Engineer: The surface this nanobody covers is a pair of exposed strands and their neighbouring loops on a gamma-butyrobetaine hydroxylase-like N-terminal domain-containing protein from the Telluria group.

The target sequence is: MSIQSISNHPARGMLEIVLDSGASRTLTHATLREGCRCADCTALRRAGTPLQADGAIRLLAVEPVGAYGVQLVFSDRHDRGIYPWIYLEQLSDRAASGPPLP

The starting nanobody is: QVQLQESGGGLVQPGGSLRLSCAASGYDSSIKADNWVRQAPGEGREWVSGIFLNFPLTYYADSVKGRFTIARDNVKNTLYLLMDSLKSDDTAVYYCARSRRIYLTEIDFDYWGQGTQVTVSS

The predicted pose of the binder on its target:
Amino acid sequence: MSIQSISNHPARGMLEIVLDSGASRTLTHATLREGCRCADCTALRRAGTPLQADGAIRLLAVEPVGAYGVQLVFSDRHDRGIYPWIYLEQLSDRAASGPPLP
Amino acid sequence: QVQLQESGGGLVQPGGSLRLSCAASGYDSSIKADNWVRQAPGEGREWVSGIFLNFPLTYYADSVKGRFTIARDNVKNTLYLLMDSLKSDDTAVYYCARSRRIYLTEIDFDYWGQGTQVTVSS
Repeated sequence: MSIQSISNHPARGMLEIVLDSGASRTLTHATLREGCRCADCTALRRAGTPLQADGAIRLLAVEPVGAYGVQLVFSDRHDRGIYPWIYLEQLSDRAASGPPLP
Repeated sequence: QVQLQESGGGLVQPGGSLRLSCAASGYDSSIKADNWVRQAPGEGREWVSGIFLNFPLTYYADSVKGRFTIARDNVKNTLYLLMDSLKSDDTAVYYCARSRRIYLTEIDFDYWGQGTQVTVSS
């Protein structure tokens, strides 16, 4: 597993992830909610109407799913998404690697 | 049922270090996480840190990140909180608590210890 620790900033709606390398990355709770891969959220994307999460969305709870990843529970009562650890890392990489312009 | 007993609190100067321990006994298969929670004088309870019992992933409140380290000794069924760079704002009664999941906000915990006092003053 490449994630060493997670730090939650509920007031700012942000989650900080520290990797085994010591590198730190940040995900907003809205980004996590928008990244849900459950059947309902996948269907919305295929229909061209992907969810855009309100900036007020908050991550309420984290529940482990074996050694595989976590189930995330959000303030809009959405709790059906499973986030494998590698997917969380990929999401944090994408947020960190936005277009670098001078 | 689960019984929790904290120890290791005390008086320490600012910048100092302290290690809290929480010994657990008993059994409840629905419990998946250990937590530290603190309560400063005149304030509500503040979740400090959490760790899954069977998974080496840790969670920290922003107020303690980089200064506190949560760890478990699974053989001894003992939870630890290593506190470094202590500040007067860290003065509180510290509780260990067990829960079905890591609640990242003020959610009910299923089991609580009696608390141990930590005082940071010069």

How do they meet?

Analyst: Every structure and outcome here comes from computation, not measurement. Numbering runs sequentially along each chain, with no antibody scheme. The binder's CDR2 and adjoining framework form backbone hydrogen bonds with target Ile6 and Asn8, while CDR3 does so with target Leu60 and Val62.

Engineer: The first candidate changes binder phenylalanine 52 to tyrosine and phenylalanine 55 to serine, both in CDR2. What happens?

Analyst: Phe52 starts against target Val62 and Pro64, and Phe55 against Ala67 and Trp85. The pair is predicted to strengthen binding and is carried forward. Tyr52 meets target Glu63 and Pro64, and Ser55 also touches Pro64. Since they arrive together, neither swap can take the credit.

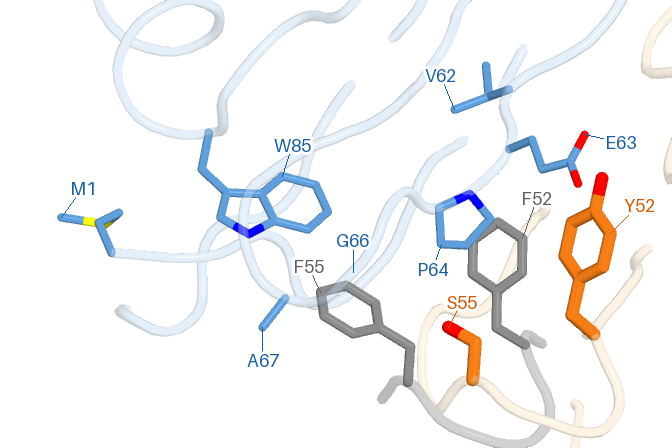
Phenylalanine 52 to tyrosine and phenylalanine 55 to serine, with old side chains gray, new ones orange, and target residues including Pro64, Ala67 and Trp85 blue. In every panel, a dashed line is a polar contact in that particular model; the text goes by what most predictions agree on, which may be fewer bonds.

Engineer: What about leucine 104 to aspartate, in CDR3?

Analyst: Leu104 lies against target Asn8, Leu59 and Leu60, with a backbone hydrogen bond to Leu60. This candidate ranks lower than the best design so far. Asp104 hydrogen-bonds to Asn8 but loses both leucines, probably because a short, charged side chain suits that greasy patch poorly.

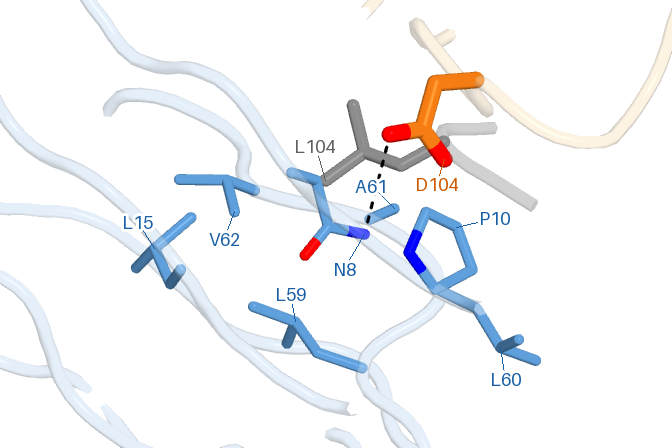
Leucine 104 to aspartate, beside target Asn8, Leu59 and Leu60.

Engineer: And leucine 57 to proline, in CDR2?

Analyst: Leu57 touches target Ile3, Ser5 and Ile6. The swap is expected to enhance affinity greatly, and it stays. Pro57 nestles against target Ile3 and Trp85. Proline restricts the backbone, so it may hold this stretch in a shape suited to pairing with the target strand.

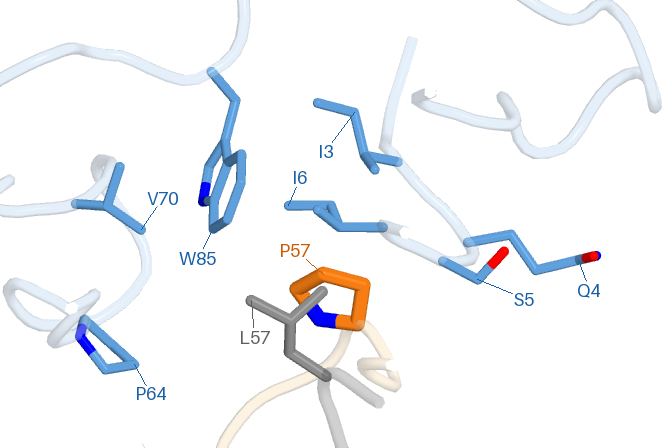
Leucine 57 to proline, with target Ile3, Ser5, Ile6 and Trp85.

Engineer: How does binder serine 55 to leucine fare?

Analyst: Ser55 rests on target Pro64. Predicted binding is about the same, so serine remains. Leu55 touches that same proline, and its extra bulk apparently finds nothing more to use in this setting.

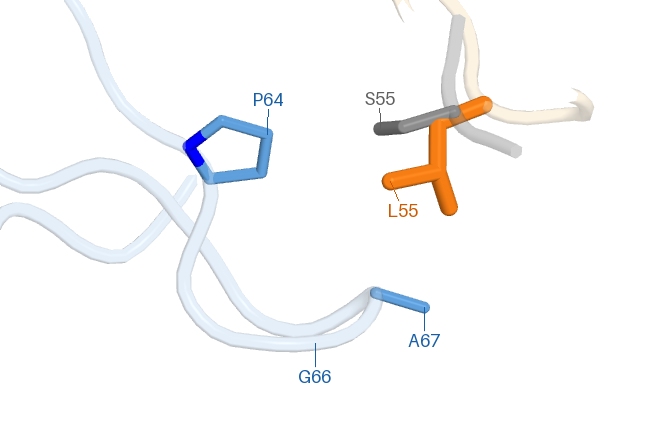
Serine 55 to leucine, near target Pro64, Gly66 and Ala67.

Engineer: Suppose the binder takes tyrosine 52 to phenylalanine together with serine 55 to leucine?

Analyst: Tyr52 currently contacts target Val62 and Pro64 and hydrogen-bonds to the Val62 backbone, while Ser55 touches Pro64. This candidate ranks higher and becomes the best design so far. Phe52 covers target Val62, Glu63 and Pro64, and Leu55 reaches Pro64, Gly66 and Ala67. Leucine alone makes little difference, so removing the hydroxyl seems decisive, at least alongside Leu55. The ring may settle better without a polar group to satisfy.

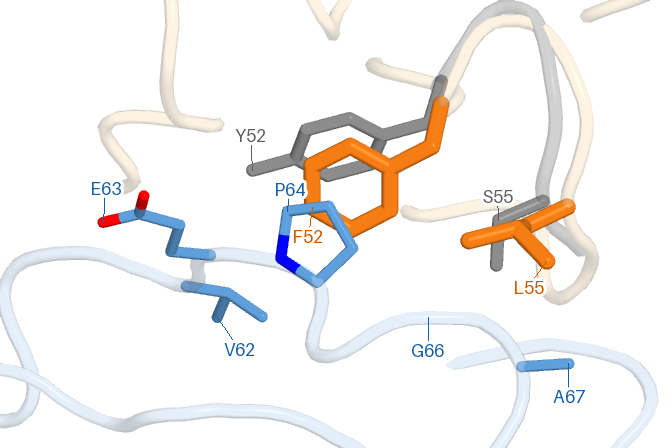
Tyrosine 52 to phenylalanine and serine 55 to leucine, with target Val62, Pro64 and Ala67.

Engineer: What comes of proline 56 to phenylalanine in CDR2, plus isoleucine 102 to valine in CDR3?

Analyst: Pro56 touches target Met1, and Ile102 pairs its backbone with target Val62. Together the swaps are predicted to diminish binding. Val102 keeps the backbone bond, Phe56 only grazes target Gln4 and Trp85, and binder Leu55 slips off Pro64 and Ala67. A disturbed CDR2 loop is plausible, though the swaps' effects cannot be separated.

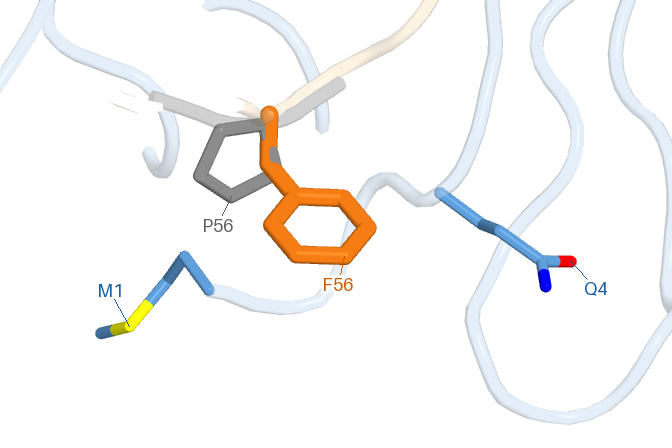
Proline 56 to phenylalanine, near target Met1 and Gln4.

Engineer: What does binder proline 57 to isoleucine do?

Analyst: Pro57 now lies along target Ile3 through Ile6 and against Trp85. Isoleucine is expected to reduce affinity. It touches Met1, Ile3 and Trp85, but leaves Gln4, Ser5 and Ile6. With both leucine and isoleucine trailing proline, ring shape or rigidity probably matters more than hydrophobic bulk.

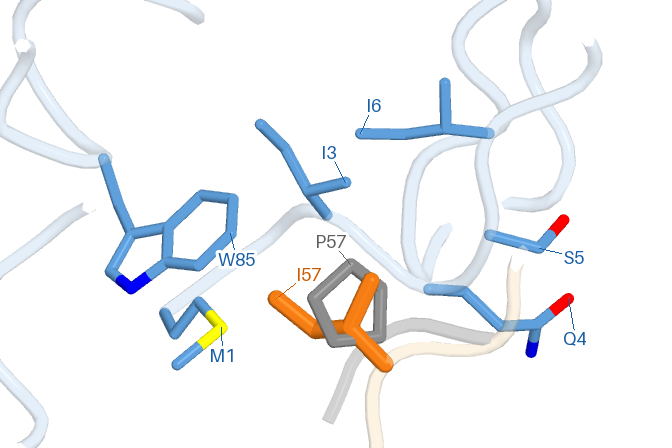
Proline 57 to isoleucine, among target Met1, Ile3, Ile6 and Trp85.

Engineer: And phenylalanine 52 to valine in the binder?

Analyst: Phe52 spans target Val62, Glu63 and Pro64. The swap is predicted to weaken binding sharply. Val52 reaches only Pro64, and binder Lys32 loses its salt bridge to target Glu63. Valine seems too short to fill the space, and neighbouring contacts loosen too.

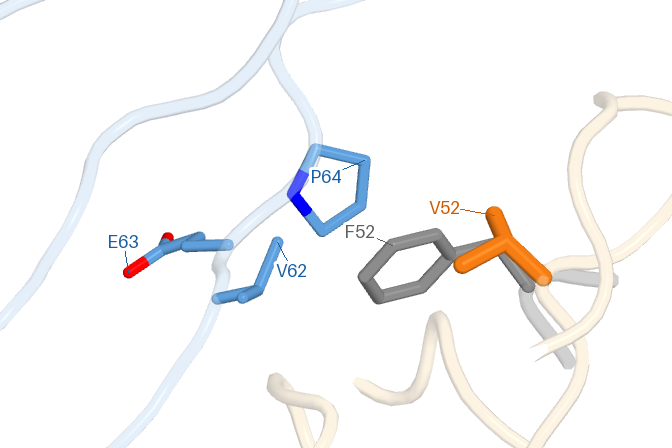
Phenylalanine 52 to valine, facing target Val62, Glu63 and Pro64.

Engineer: How about leucine 55 to asparagine with proline 56 to glutamine, in CDR2?

Analyst: Leu55 contacts target Pro64, Gly66 and Ala67, and Pro56 contacts Met1. The ranking hardly moves, and neither swap is kept. Asn55 has no lasting partner and Gln56 just brushes target Trp85, while binder Asn54 gains a hydrogen bond to the Gly66 backbone. That bond may compensate, or the lost contacts may be worth little.

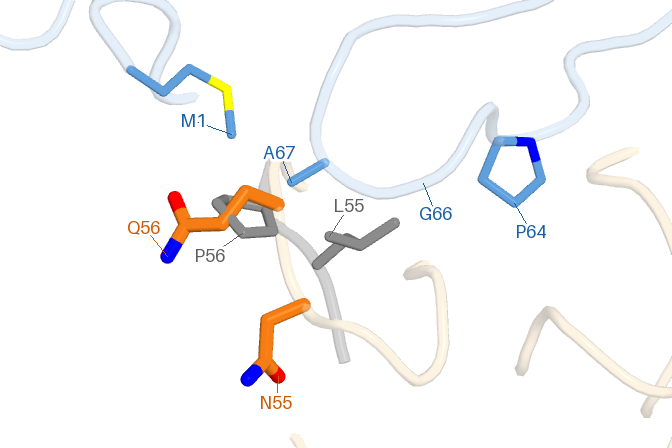
Leucine 55 to asparagine and proline 56 to glutamine, near target Met1, Pro64, Gly66 and Ala67.

Engineer: Where does binder phenylalanine 52 to methionine land?

Analyst: It replaces the ring lying over target Val62, Glu63 and Pro64, and the candidate ranks lower. Met52 still touches Val62 and Pro64 and reaches Val70. Its length may explain why it costs less than valine, but a flexible chain presumably fits less snugly than a flat ring.

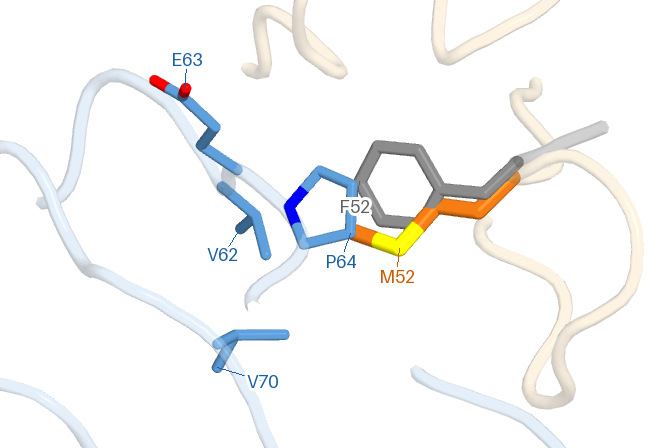
Phenylalanine 52 to methionine, with target Val62, Pro64 and Val70.

Engineer: In CDR3, what follows from arginine 101 to glycine?

Analyst: Arg101 leans on target Ala61 and Glu63 and forms a salt bridge with the latter. Expected affinity is essentially unchanged, so arginine stays. Gly101 makes only glancing contact, and binder Lys32 also loses its bridge to Glu63. These bridges may add little, as is common for exposed ones, or new contacts from binder Phe52 to target Val70 and Trp85 may offset them.

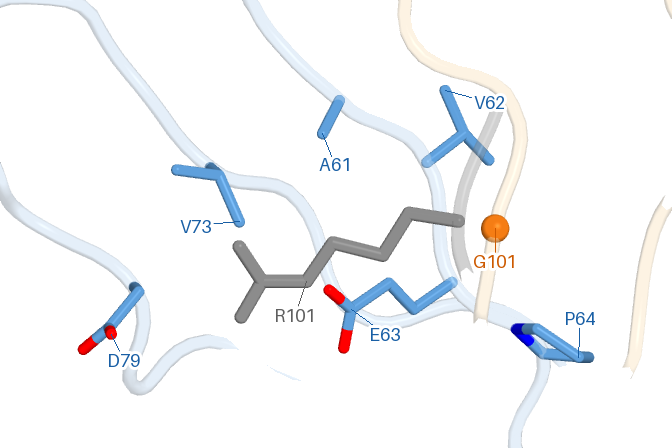
Arginine 101 to glycine, beside target Ala61, Val62 and Glu63.

Engineer: And tyrosine 59 to methionine, in CDR2?

Analyst: Binder Tyr59 sits on target Ile6 and Val62. Methionine is predicted to boost binding and joins the best design so far. Met59 touches the same residues, so the contacts don't explain the gain. It may simply adapt better to the space between them.

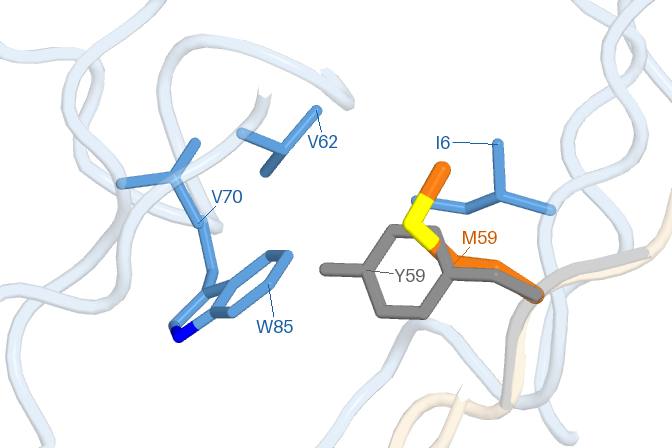
Tyrosine 59 to methionine, with target Ile6, Val62, Val70 and Trp85.

Engineer: What is the effect of binder leucine 104 to histidine?

Analyst: Leu104 has its side chain against target Asn8, Leu59 and Leu60. This candidate ranks far lower. His104 retains the backbone bond to Leu60 and adds a hydrogen bond to Asn8, yet loses the packing against both leucines. That suggests nonpolar contact is what counts here.

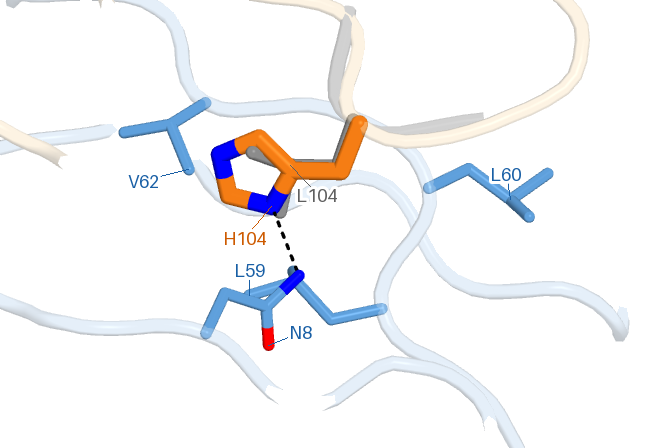
Leucine 104 to histidine, next to target Asn8, Leu59 and Leu60.

Engineer: What if CDR3 takes tyrosine 103 to aspartate and leucine 104 to aspartate?

Analyst: Tyr103 rests on target Ala61, and Leu104 on Asn8, Leu59 and Leu60. The combination is expected to reduce affinity severely. No reliable bound arrangement emerges, so new contacts cannot be described. The result fits the earlier cost of Asp104, but the share due to Asp103 is unknown.

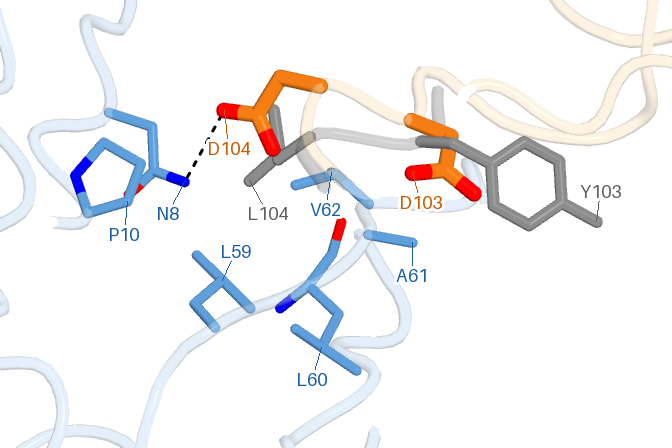
Tyrosine 103 to aspartate and leucine 104 to aspartate, with target Asn8, Leu59, Leu60 and Ala61.

Engineer: And arginine 100 to histidine with leucine 104 to glutamine, in the same loop?

Analyst: Arg100 forms a salt bridge with target Glu63, while Leu104 occupies its patch by Asn8, Leu59 and Leu60. These swaps are predicted to diminish binding greatly. The binder's placement is too uncertain to read contacts from. Another polar residue at 104 is a likely cause, though losing the arginine may contribute.

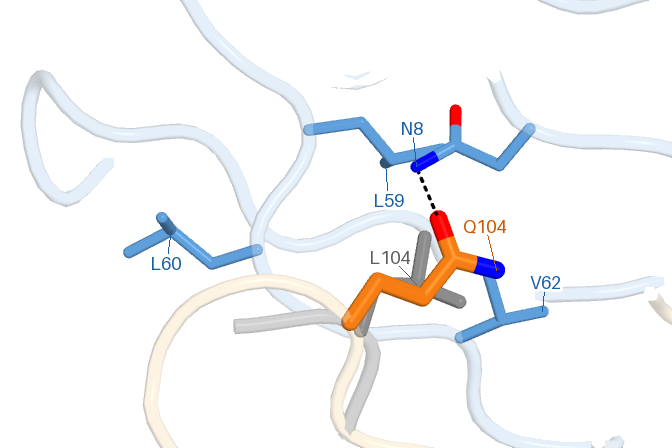
Leucine 104 to glutamine, near target Asn8, Leu59 and Leu60.

Engineer: How do binder methionine 59 to tryptophan and glutamate 106 to lysine compare?

Analyst: Met59 contacts target Ile6 and Val62, and Glu106 touches target Leu60 and forms a salt bridge with Arg77. The candidate ranks about level with the best design so far and is not adopted. Trp59 keeps methionine's partners and adds target Trp85, whereas Lys106 finds no stable contact. A gain and a loss could cancel, or both swaps could be neutral.

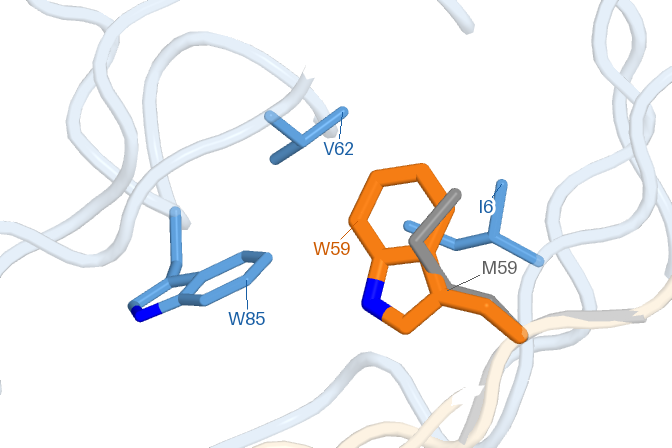
Methionine 59 to tryptophan, beside target Ile6, Val62 and Trp85.

Engineer: Which design stands highest overall?

Analyst: The one carrying phenylalanine 55 to leucine, leucine 57 to proline and tyrosine 59 to methionine. It ranks far higher than the start, and its interface is predicted with confidence.

Its sequence is: QVQLQESGGGLVQPGGSLRLSCAASGYDSSIKADNWVRQAPGEGREWVSGIFLNLPPTMYADSVKGRFTIARDNVKNTLYLLMDSLKSDDTAVYYCARSRRIYLTEIDFDYWGQGTQVTVSS

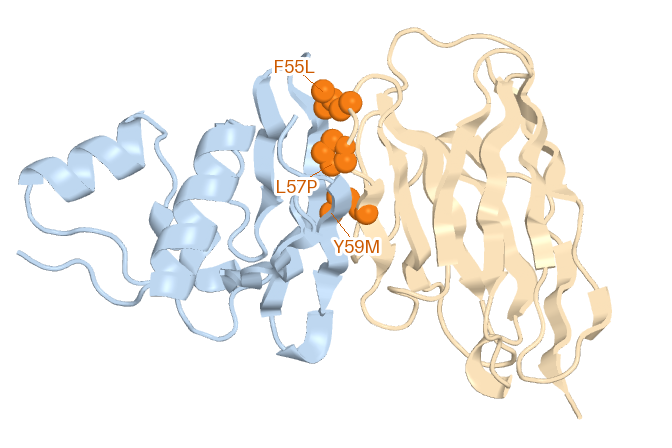
The whole final complex, with the target pale blue, the binder pale orange, and side chains that differ from the start as orange spheres.

Engineer: So what does this target want from a binder?

Analyst: The predictions favor backbone pairing along both target strands, through binder Thr58, Tyr60 and Asp62 on one side and Ile102 and Leu104 on the other, supported by well-fitted nonpolar side chains. That means phenylalanine at 52 over target Val62 and Pro64, proline at 57 against Ile3 and Trp85, methionine at 59 on Ile6 and Val62, and leucine at 104 against Leu59 and Leu60.

Binder positions 55 and 101 look more forgiving. Positive side chains surround target Glu63, but not every salt bridge there appears necessary. The predictions argue against smaller or nonaromatic residues at 52, branched chains in place of Pro57 and, most consistently, polar or charged residues at 104, even when they offer a new hydrogen bond.